User: A lysine on one of the target's helices sits between acidic residues from both antibody chains. The target is a Lactobacillaceae acetyltransferase, and the binder is an Fv.

Target: MKIISTRSLNSTIYQDSLKIRQKVFVQEQHVPNDLEIDEHENDCCYYVLYNEKLPLATARTYVTSDGGWHIQRVAVLQPYRQQGYARQVLKYIEQQALKQQIPYLVLGAQDQAQGFYLKLGFKVNGPQYLDAGIKHHEMIKSLPK

Starting Fv: VH: DVQLKQSGPGLVQPSQSLSITCTVSGFSLTNYEVHWVRQSPGKGLEWLGVINPGGSTNYNAAFISRLTISKDNSKSQVFFKMNSLQANDTGIYYCGREDISVGMDYWGQGTSVTVSS VL: DIQMTQTTSSLSASLGDRVTISCRASQDIYNFLNWYQQKPDGTVKLLIYYASKLHSGVPSRFSGSGSGTDYSLTISNLEQEDIATYFCQQDLYLPYTFGGGTKLEIK

The predicted pose of the binder on its target:
């Protein structure tokens, strides 16, 4: 298993990330295309987990206004779920954030996924909100120096 | 040595069913999607549907009521069944592997289907 | 659905020529654009994927370019074996959709 990242929209890594997002969010979850591919496409670092050449899981990050990383678009292709691949991607992002002295990680979690992020050391941070009709909470993980 | 080999030609009477078997080699159906595409004189190339590595399917809305795609991973076979064929279903039917990093990189030889009146 | 348009349905050229085939998408497809060659016997092969990447084993006289909604396939130094119909296809959004094809003939 290997995780490769890019900030370039011309990279095959980005192409693989976008294809996983398309399969999971658009085709499976029926997110409208114009919400999935958004105005922040150029502002992110993209991460893809590979088994040899096969891309299986992805996420993206952008830098918040006060220097944290916001994690978005966490996705695993349906046949490969519940095998720890999302956790591997998130742990890799945390390791990169620690190397760069990033003070925290933050994300919007669907409430049904909250237990997963709690086990990774995130804490609920703020009130419930709706996103595309689904209940969410912001979750944050402070990182040591 | 990636190959997709399709069952022989289909002569189908109106309102009957079409069945095609796509037998694959050089890759595992547990790692790659298999798509189905047809080519007809009136509509050119049309995407019909896909079976994913885990066995789930997506169908073109125009065909969803009469199309079933299934597979047997241990036999390396994908099964295509379309019901209620009409004359405008005449064409060449292809199966193809998708490599998510590339596209439909390997296609079957095609199955010529004629729906006689 | 994404409409893929190849306005040129057939094209005649001489051996050694440089040929360009155009494809337009009805909306941005973010370079998820593939080119396929269909030989007269019905055999289909992938030539170009992600707008400009050459598939393994495809001769370097084939190239792809474009972005957004406008894409092109170029064949330099045309050879007899290039007699075929060429299709563009988007693979970002389901259903996958194909251009109407451009049939290339050698005069």
């Amino acid at each position: 298993m290997k995780i490769i990242s890019t900030r370039s929209l011309n990279s095959t890594i980005y192409q693989d990330s976008l294809k996983i997002r398309q399969k999971v969010f658009v085709q499976e979850q029926h997110v409208p295309n114009d919400l999935e591919i958004d105005e922040h496409e150029n502002d992110c670092c993209y991460y893809v987990l590979y088994n040899e050449k096969l891309p299986l899981a992805t996420a993206r990050t952008y830098v918040t206004s006060d220097g944290g990383w916001h994690i978005q678009r966490v996705a695993v292709l349906q046949p490969y779920r519940q095998q720890g691949y999302a956790r591997q991607v998130l742990k890799y992002i945390e390791q990169q954030a620690l190397k760069q002295q990033i003070p925290y990680l933050v994300l919007g979690a669907q409430d049904q996924a909250q237990g997963f992020y709690l086990k990774l050391g995130f804490k609920v941070n703020g009130p419930q909100y709706l996103d595309a009709g689904i209940k969410h909470h912001e979750m944050i993980k402070s990182l040591p120096k | 040595d990636v190959q997709l080999k399709q069952s022989g030609p289909g002569l189908v009477q109106p309102s009957q069913s079409l069945s095609i078997t796509c037998t694959v080699s050089g890759f595992s159906l547990t790692n790659y999607e298999v798509h189905w595409v047809r080519q007809s004189p009136g509509k050119g190339l049309e995407w019909l549907g896909v079976i994913n590595p885990g066995g789930s399917t997506n169908y073109n809305a125009a065909f969803i009521s009469r199309l079933t795609i299934s597979k047997d991973n241990s036999k390396s076979q994908v099964f295509f069944k379309m019901n209620s064929l009409q004359a405008n279903d005449t064409g060449i039917y292809y199966c193809g592997r998708e490599d998510i990093s590339v596209g439909m990189d390997y296609w079957g030889q095609g199955t010529s289907v004629t729906v006689s009146s | 659905d994404i409409q893929m348009t190849q306005t040129t349905s057939s094209l005649s050229a001489s051996l050694g020529d440089r040929v360009t085939i155009s494809c337009r998408a009805s909306q941005d497809i973010y370079n998820f654009l593939n080119w396929y060659q269909q030989k007269p016997d019905g055999t289909v092969k992938l030539l170009i994927y992600y707008a400009s990447k050459l598939h393994s084993g495809v001769p370097s006289r084939f190239s792809g370019s474009g972005s957004g909604t406008d894409y092109s396939l170029t064949i330099s130094n045309l050879e007899q074996e290039d007699i075929a119909t060429y299709f563009c296809q988007q693979d970002l959004y389901l259903p996958y959709t194909f251009g109407g094809g451009t049939k290339l003939e050698i005069k």

What surrounds that lysine?

Model: It is Lys19, salt-bridged to heavy Glu98 and light Asp91, with heavy Ile100 against it. Numbering is sequential along each chain, and residues not marked heavy or light are the target's. All structures and outcomes here come from computation, not experiment.

User: What does light p.Tyr93Ile do?

Model: Predicted affinity is essentially unchanged. Isoleucine packs against Asn33, which tyrosine only grazes, but heavy Asn31 loses Leu54. The starting design remains the parent.

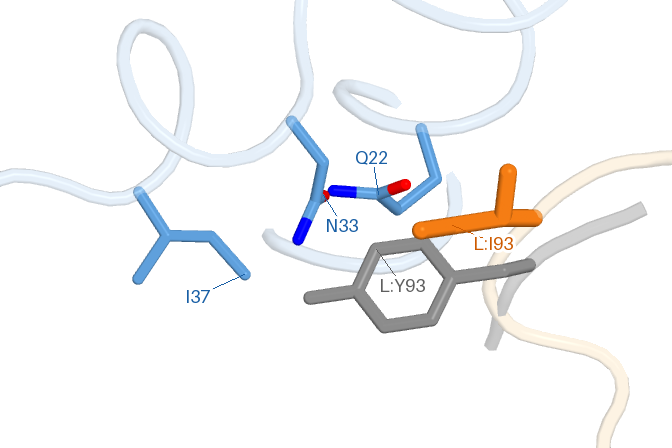
Light p.Tyr93Ile near Asn33 and Ile37, with the old side chain gray, the new orange and target residues blue. These views use one predicted model apiece and draw its polar contacts as dashes; some don't hold up in repeat predictions, and the text doesn't count them.

User: And light p.Phe32Tyr?

Model: It comes out behind in the prediction and is dropped. Phenylalanine rests on Leu18, whereas the tyrosine candidate cannot be placed reliably. The added hydroxyl may suit this greasy contact poorly.

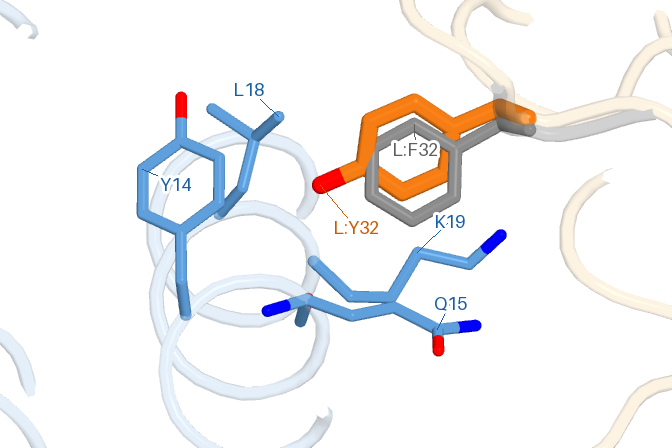
Light p.Phe32Tyr, overlaid on the parent's pose, near Leu18 and Lys19.

User: What about light p.Tyr30Arg?

Model: A large predicted gain makes this the parent. Arginine keeps tyrosine's contact with Ile37, but the pose shifts. The backbones of heavy Gly54 and light Leu94 now hydrogen-bond to Gln78 and Asn33 respectively, and light Leu92 reaches Ile37, while contacts with Leu54 and Asp16 disappear. The benefit probably lies in this reseating.

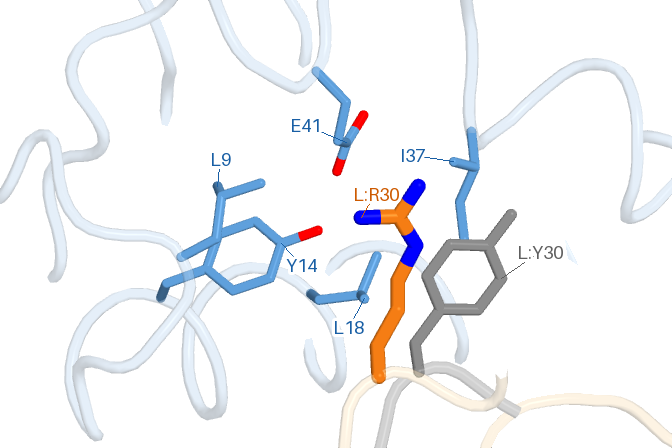
Light p.Tyr30Arg near Tyr14, Ile37 and Glu41.

User: How does light p.Tyr93Ser fare?

Model: Predicted affinity decreases sharply, so tyrosine stays. In the shifted pose it lies against Asn33 and Ile37, while serine yields no dependable model. Since isoleucine was tolerated earlier, bulk may matter more than the ring.

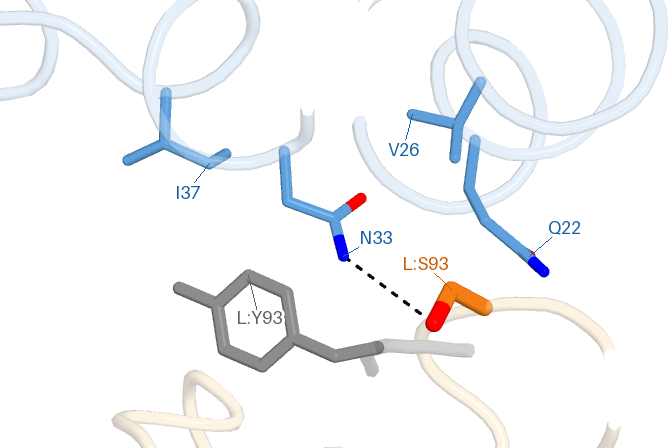
Light p.Tyr93Ser near Asn33 and Ile37.

User: And light p.Asn31Lys?

Model: It comes out ahead in the prediction and becomes the parent. Asparagine brushes Asn10, and lysine merely brushes Gln15 too, which explains little. Elsewhere, heavy Val50 gains Gln27 and heavy Ser101 gains Pro55, while heavy Ile100 loses Ile20.

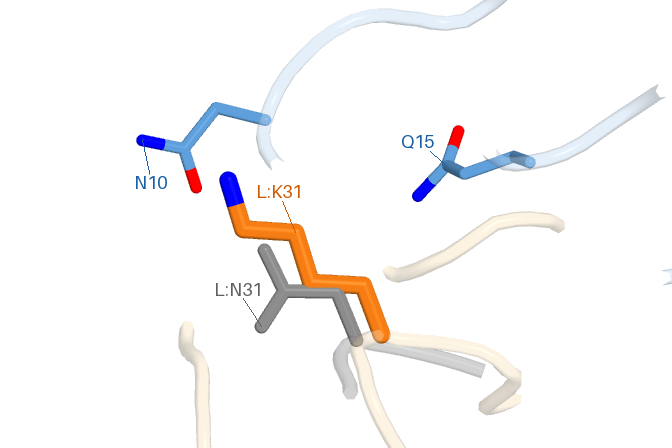
Light p.Asn31Lys near Asn10 and Gln15.

User: What happens with light p.Leu94Asn?

Model: This candidate is expected to be a weaker binder and is set aside. Asparagine retains the Val26 and Asn33 contacts and adds a hydrogen bond to Gln22, but loses leucine's packing on Gln27. Heavy Val50 loses Gln27 too, suggesting that nonpolar cover there matters.

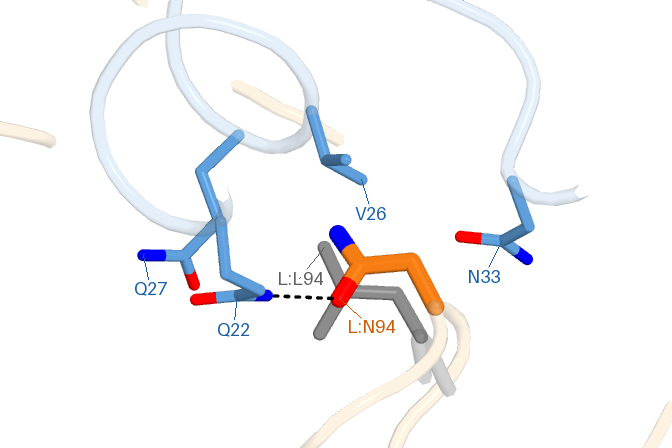
Light p.Leu94Asn near Gln22, Val26 and Gln27.

User: And heavy p.Ile100Asp?

Model: The predicted loss is large, so isoleucine stays. It nestles against Lys19, Lys23 and Leu77, whereas aspartate leaves the pose uncertain. Despite the lysines' positive charges, this spot seems to favor a side chain that covers their hydrocarbon stems.

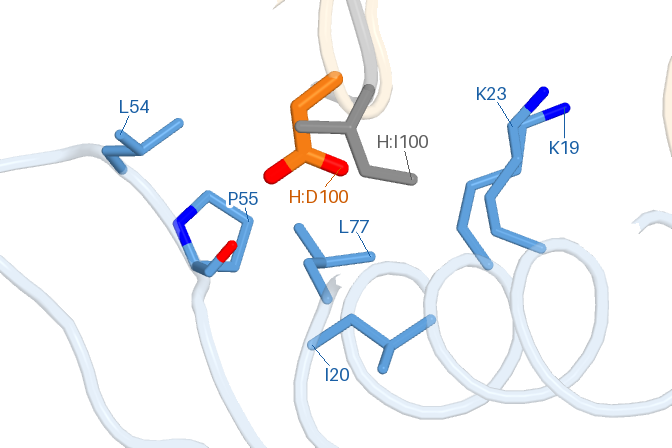
Heavy p.Ile100Asp, overlaid on the parent's pose, near Lys19, Lys23 and Leu77.

User: What about light p.Tyr50Gln?

Model: The prediction is about level, and the parent stands. Tyrosine packs against Thr12 and Gln15 and hydrogen-bonds to Asp16 and the Gln15 backbone. Glutamine hardly reaches this helix, but heavy Ser101 picks up Asp16, perhaps compensating.

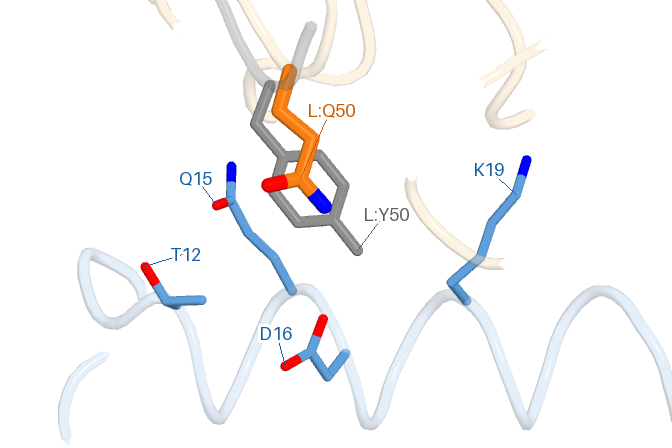
Light p.Tyr50Gln near Thr12, Gln15 and Asp16.

User: How about heavy p.Ile100Thr with light p.Arg30Lys/p.Leu92Gln/p.Tyr96Ile?

Model: It falls far behind in the prediction and is discarded, with no reliable pose. The edits disturb heavy Ile100's packing, the Ile37 contacts of light Arg30 and light Leu92, and light Tyr96's hydrogen bonds to Lys19 and Lys23. No single edit can be blamed.

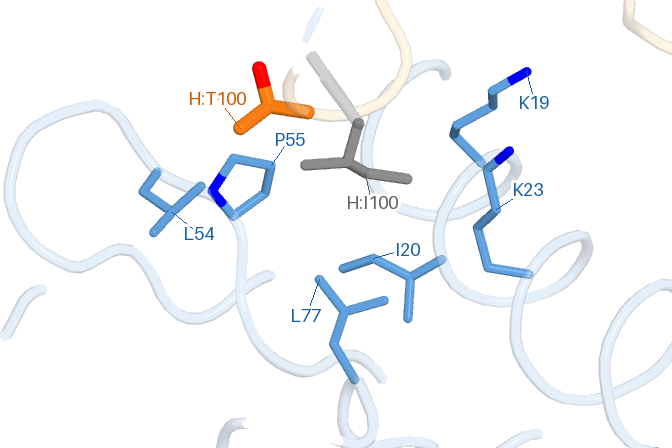
Heavy p.Ile100Thr, overlaid on the parent's pose, near Lys19, Lys23 and Leu77.

User: And heavy p.Glu98Gln with light p.Asp91Gly/p.Leu92Trp/p.Tyr93Arg?

Model: Predicted affinity decreases steeply, so none is kept. No trustworthy pose emerges. Removing both acidic partners of Lys19 is a plausible cause, but so is remodelling the residues that cover Leu18, Asn33 and Ile37.

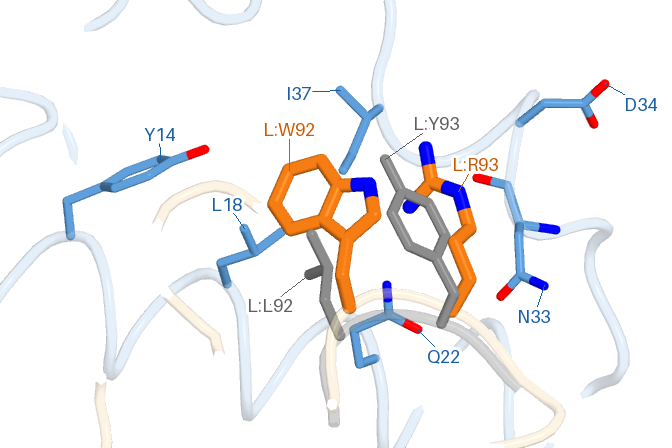
Light p.Leu92Trp/p.Tyr93Arg, overlaid on the parent's pose, near Leu18, Asn33 and Ile37.

User: What about heavy p.Ser56Lys/p.Asn58Arg/p.Asp99His with light p.Tyr50Gly?

Model: This is expected to be a stronger binder and becomes the parent. Heavy Lys56 packs on Glu28, which serine only skimmed, and hydrogen-bonds to its backbone. Heavy Arg58 trades asparagine's hydrogen bond with His30 for one to the Val26 backbone, keeping that to Gln27. Positive side chains generally suit the carbonyls at a helix's end.

Heavy His99 just grazes Leu54. Light Gly50 gives up tyrosine's contacts, while light Lys53 now hydrogen-bonds to Thr12 and Gln15, and light Arg30 to Tyr14. The credit belongs to the set.

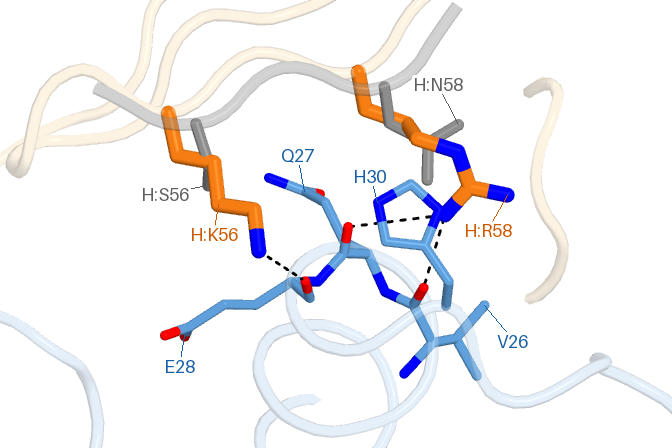
Heavy p.Ser56Lys/p.Asn58Arg near Val26, Gln27, Glu28 and His30.

User: And heavy p.Ser101Trp?

Model: It brings a large predicted loss and is dropped. Serine makes only glancing contacts, while tryptophan packs against Leu54, Pro55 and Leu77. However, heavy Ile100 loses Pro55, and the hydrogen bonds to the Gln27 and Glu28 backbones break. The ring may push the heavy chain out of position.

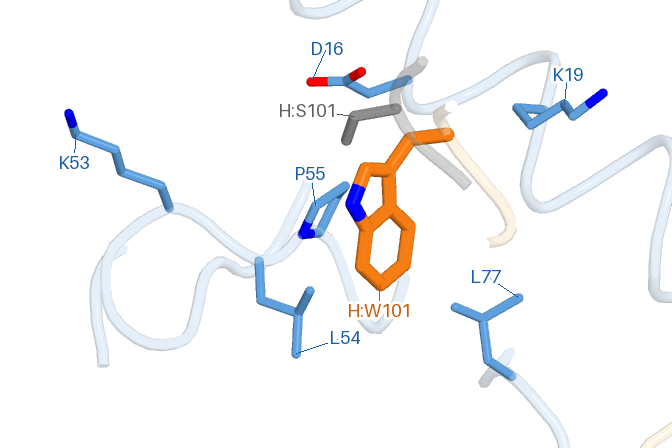
Heavy p.Ser101Trp near Leu54, Pro55 and Leu77.

User: What of heavy p.Lys56Ser/p.Arg58Asn with light p.Arg30Phe/p.Tyr96Trp?

Model: Predicted affinity decreases, and the parent stands. Heavy Ser56 largely releases Glu28, though heavy Asn58 keeps the backbone bonds. Light Phe30 swaps the Tyr14 hydrogen bond for packing on Leu18, and light Trp96 loses the bonds to Lys19 and Lys23. Any of these could contribute.

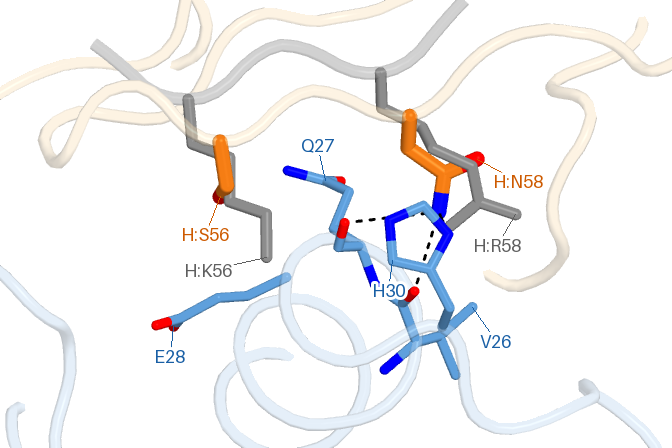
Heavy p.Lys56Ser/p.Arg58Asn near Val26, Gln27, Glu28 and His30.

User: And light p.Leu94Ser?

Model: It comes out far behind in the prediction, so leucine stays. Serine loses the Gln27 packing and the backbone bond to Asn33. As with asparagine, a new hydrogen bond from light Tyr96 to Gln27 apparently cannot replace leucine's nonpolar bulk.

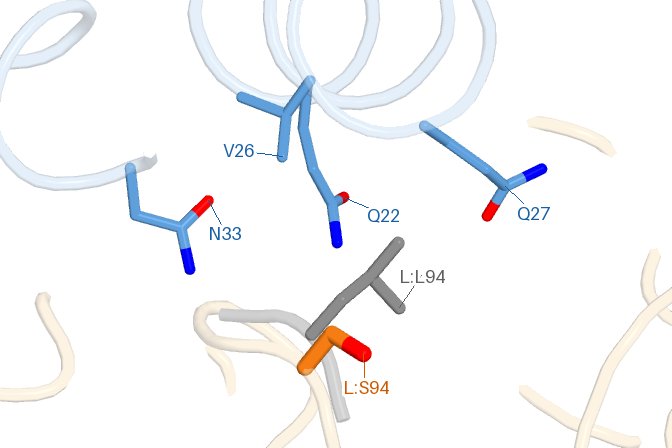
Light p.Leu94Ser near Gln27 and Asn33.

User: How about heavy p.Gly54Phe/p.Ile100Val with light p.Phe32Leu/p.Leu94Lys?

Model: This is expected to be a much weaker binder and is discarded. Its pose is unresolved. The parent uses these positions to contact Gln78, the Lys19 and Lys23 patch, Leu18 and Gln27, so the cause cannot be isolated.

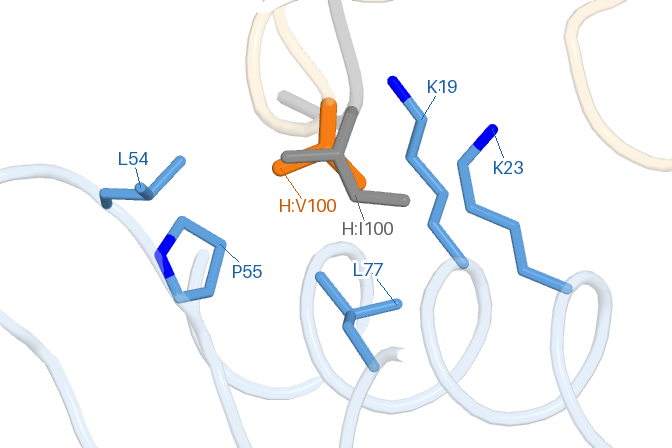
Heavy p.Ile100Val near Lys19, Lys23, Pro55 and Leu77.

User: And heavy p.Glu98Gln alone?

Model: There is a predicted loss, so glutamate stays. Its salt bridges to Lys19 and Lys23 give way to a hydrogen bond with Lys23. Glutamine is similar in shape, which points to the charge as what matters.

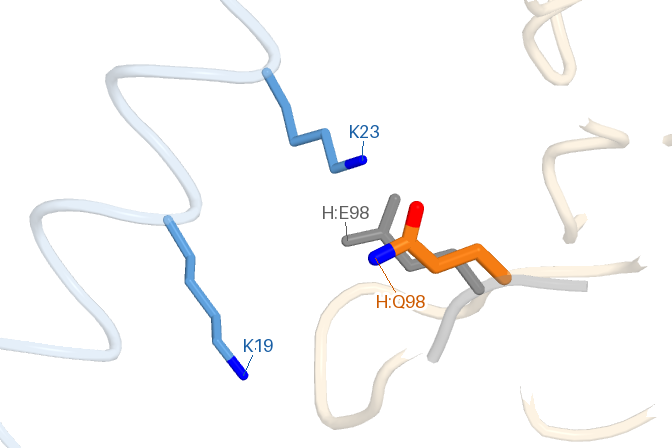
Heavy p.Glu98Gln near Lys19 and Lys23.

User: Which design is best overall?

Model: The one carrying heavy p.Ser56Lys/p.Asn58Arg/p.Asp99His and light p.Tyr30Arg/p.Asn31Lys/p.Tyr50Gly. Its predicted affinity is far above the start's, and its interface is modelled with confidence.

Final Fv: VH: DVQLKQSGPGLVQPSQSLSITCTVSGFSLTNYEVHWVRQSPGKGLEWLGVINPGGKTRYNAAFISRLTISKDNSKSQVFFKMNSLQANDTGIYYCGREHISVGMDYWGQGTSVTVSS VL: DIQMTQTTSSLSASLGDRVTISCRASQDIRKFLNWYQQKPDGTVKLLIYGASKLHSGVPSRFSGSGSGTDYSLTISNLEQEDIATYFCQQDLYLPYTFGGGTKLEIK

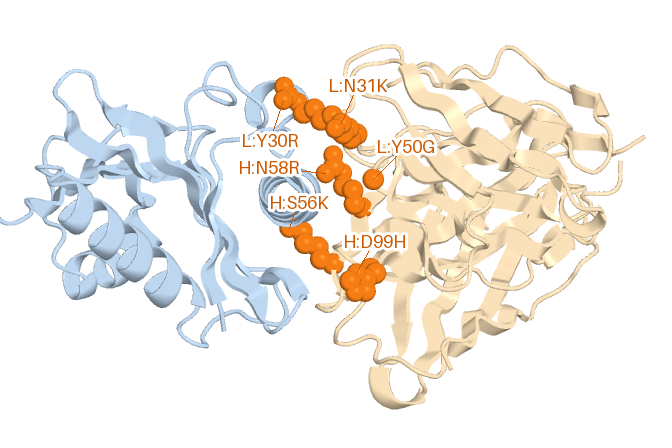
The final complex, with the target pale blue, the binder pale orange and side chains differing from the start as orange spheres.

User: What does this target want from a binder?

Model: The predictions favor acidic and polar partners around Lys19 and Lys23: heavy Glu98, joined in the model by heavy Glu33, light Asp91 and light Tyr96. They also favor nonpolar packing from heavy Ile100 on those lysines and Leu77, light Phe32 on Leu18 and light Leu94 on Gln27, plus a bulky light residue 93 by Asn33 and Ile37.

At the edges, they favor light Arg30 and light Lys31 and, as part of a set, heavy Lys56 and heavy Arg58. Light position 50 appears tolerant. They argue against neutralizing heavy Glu98, putting small polar or acidic residues at the packing positions, adding a hydroxyl to light Phe32, or placing tryptophan at heavy position 101.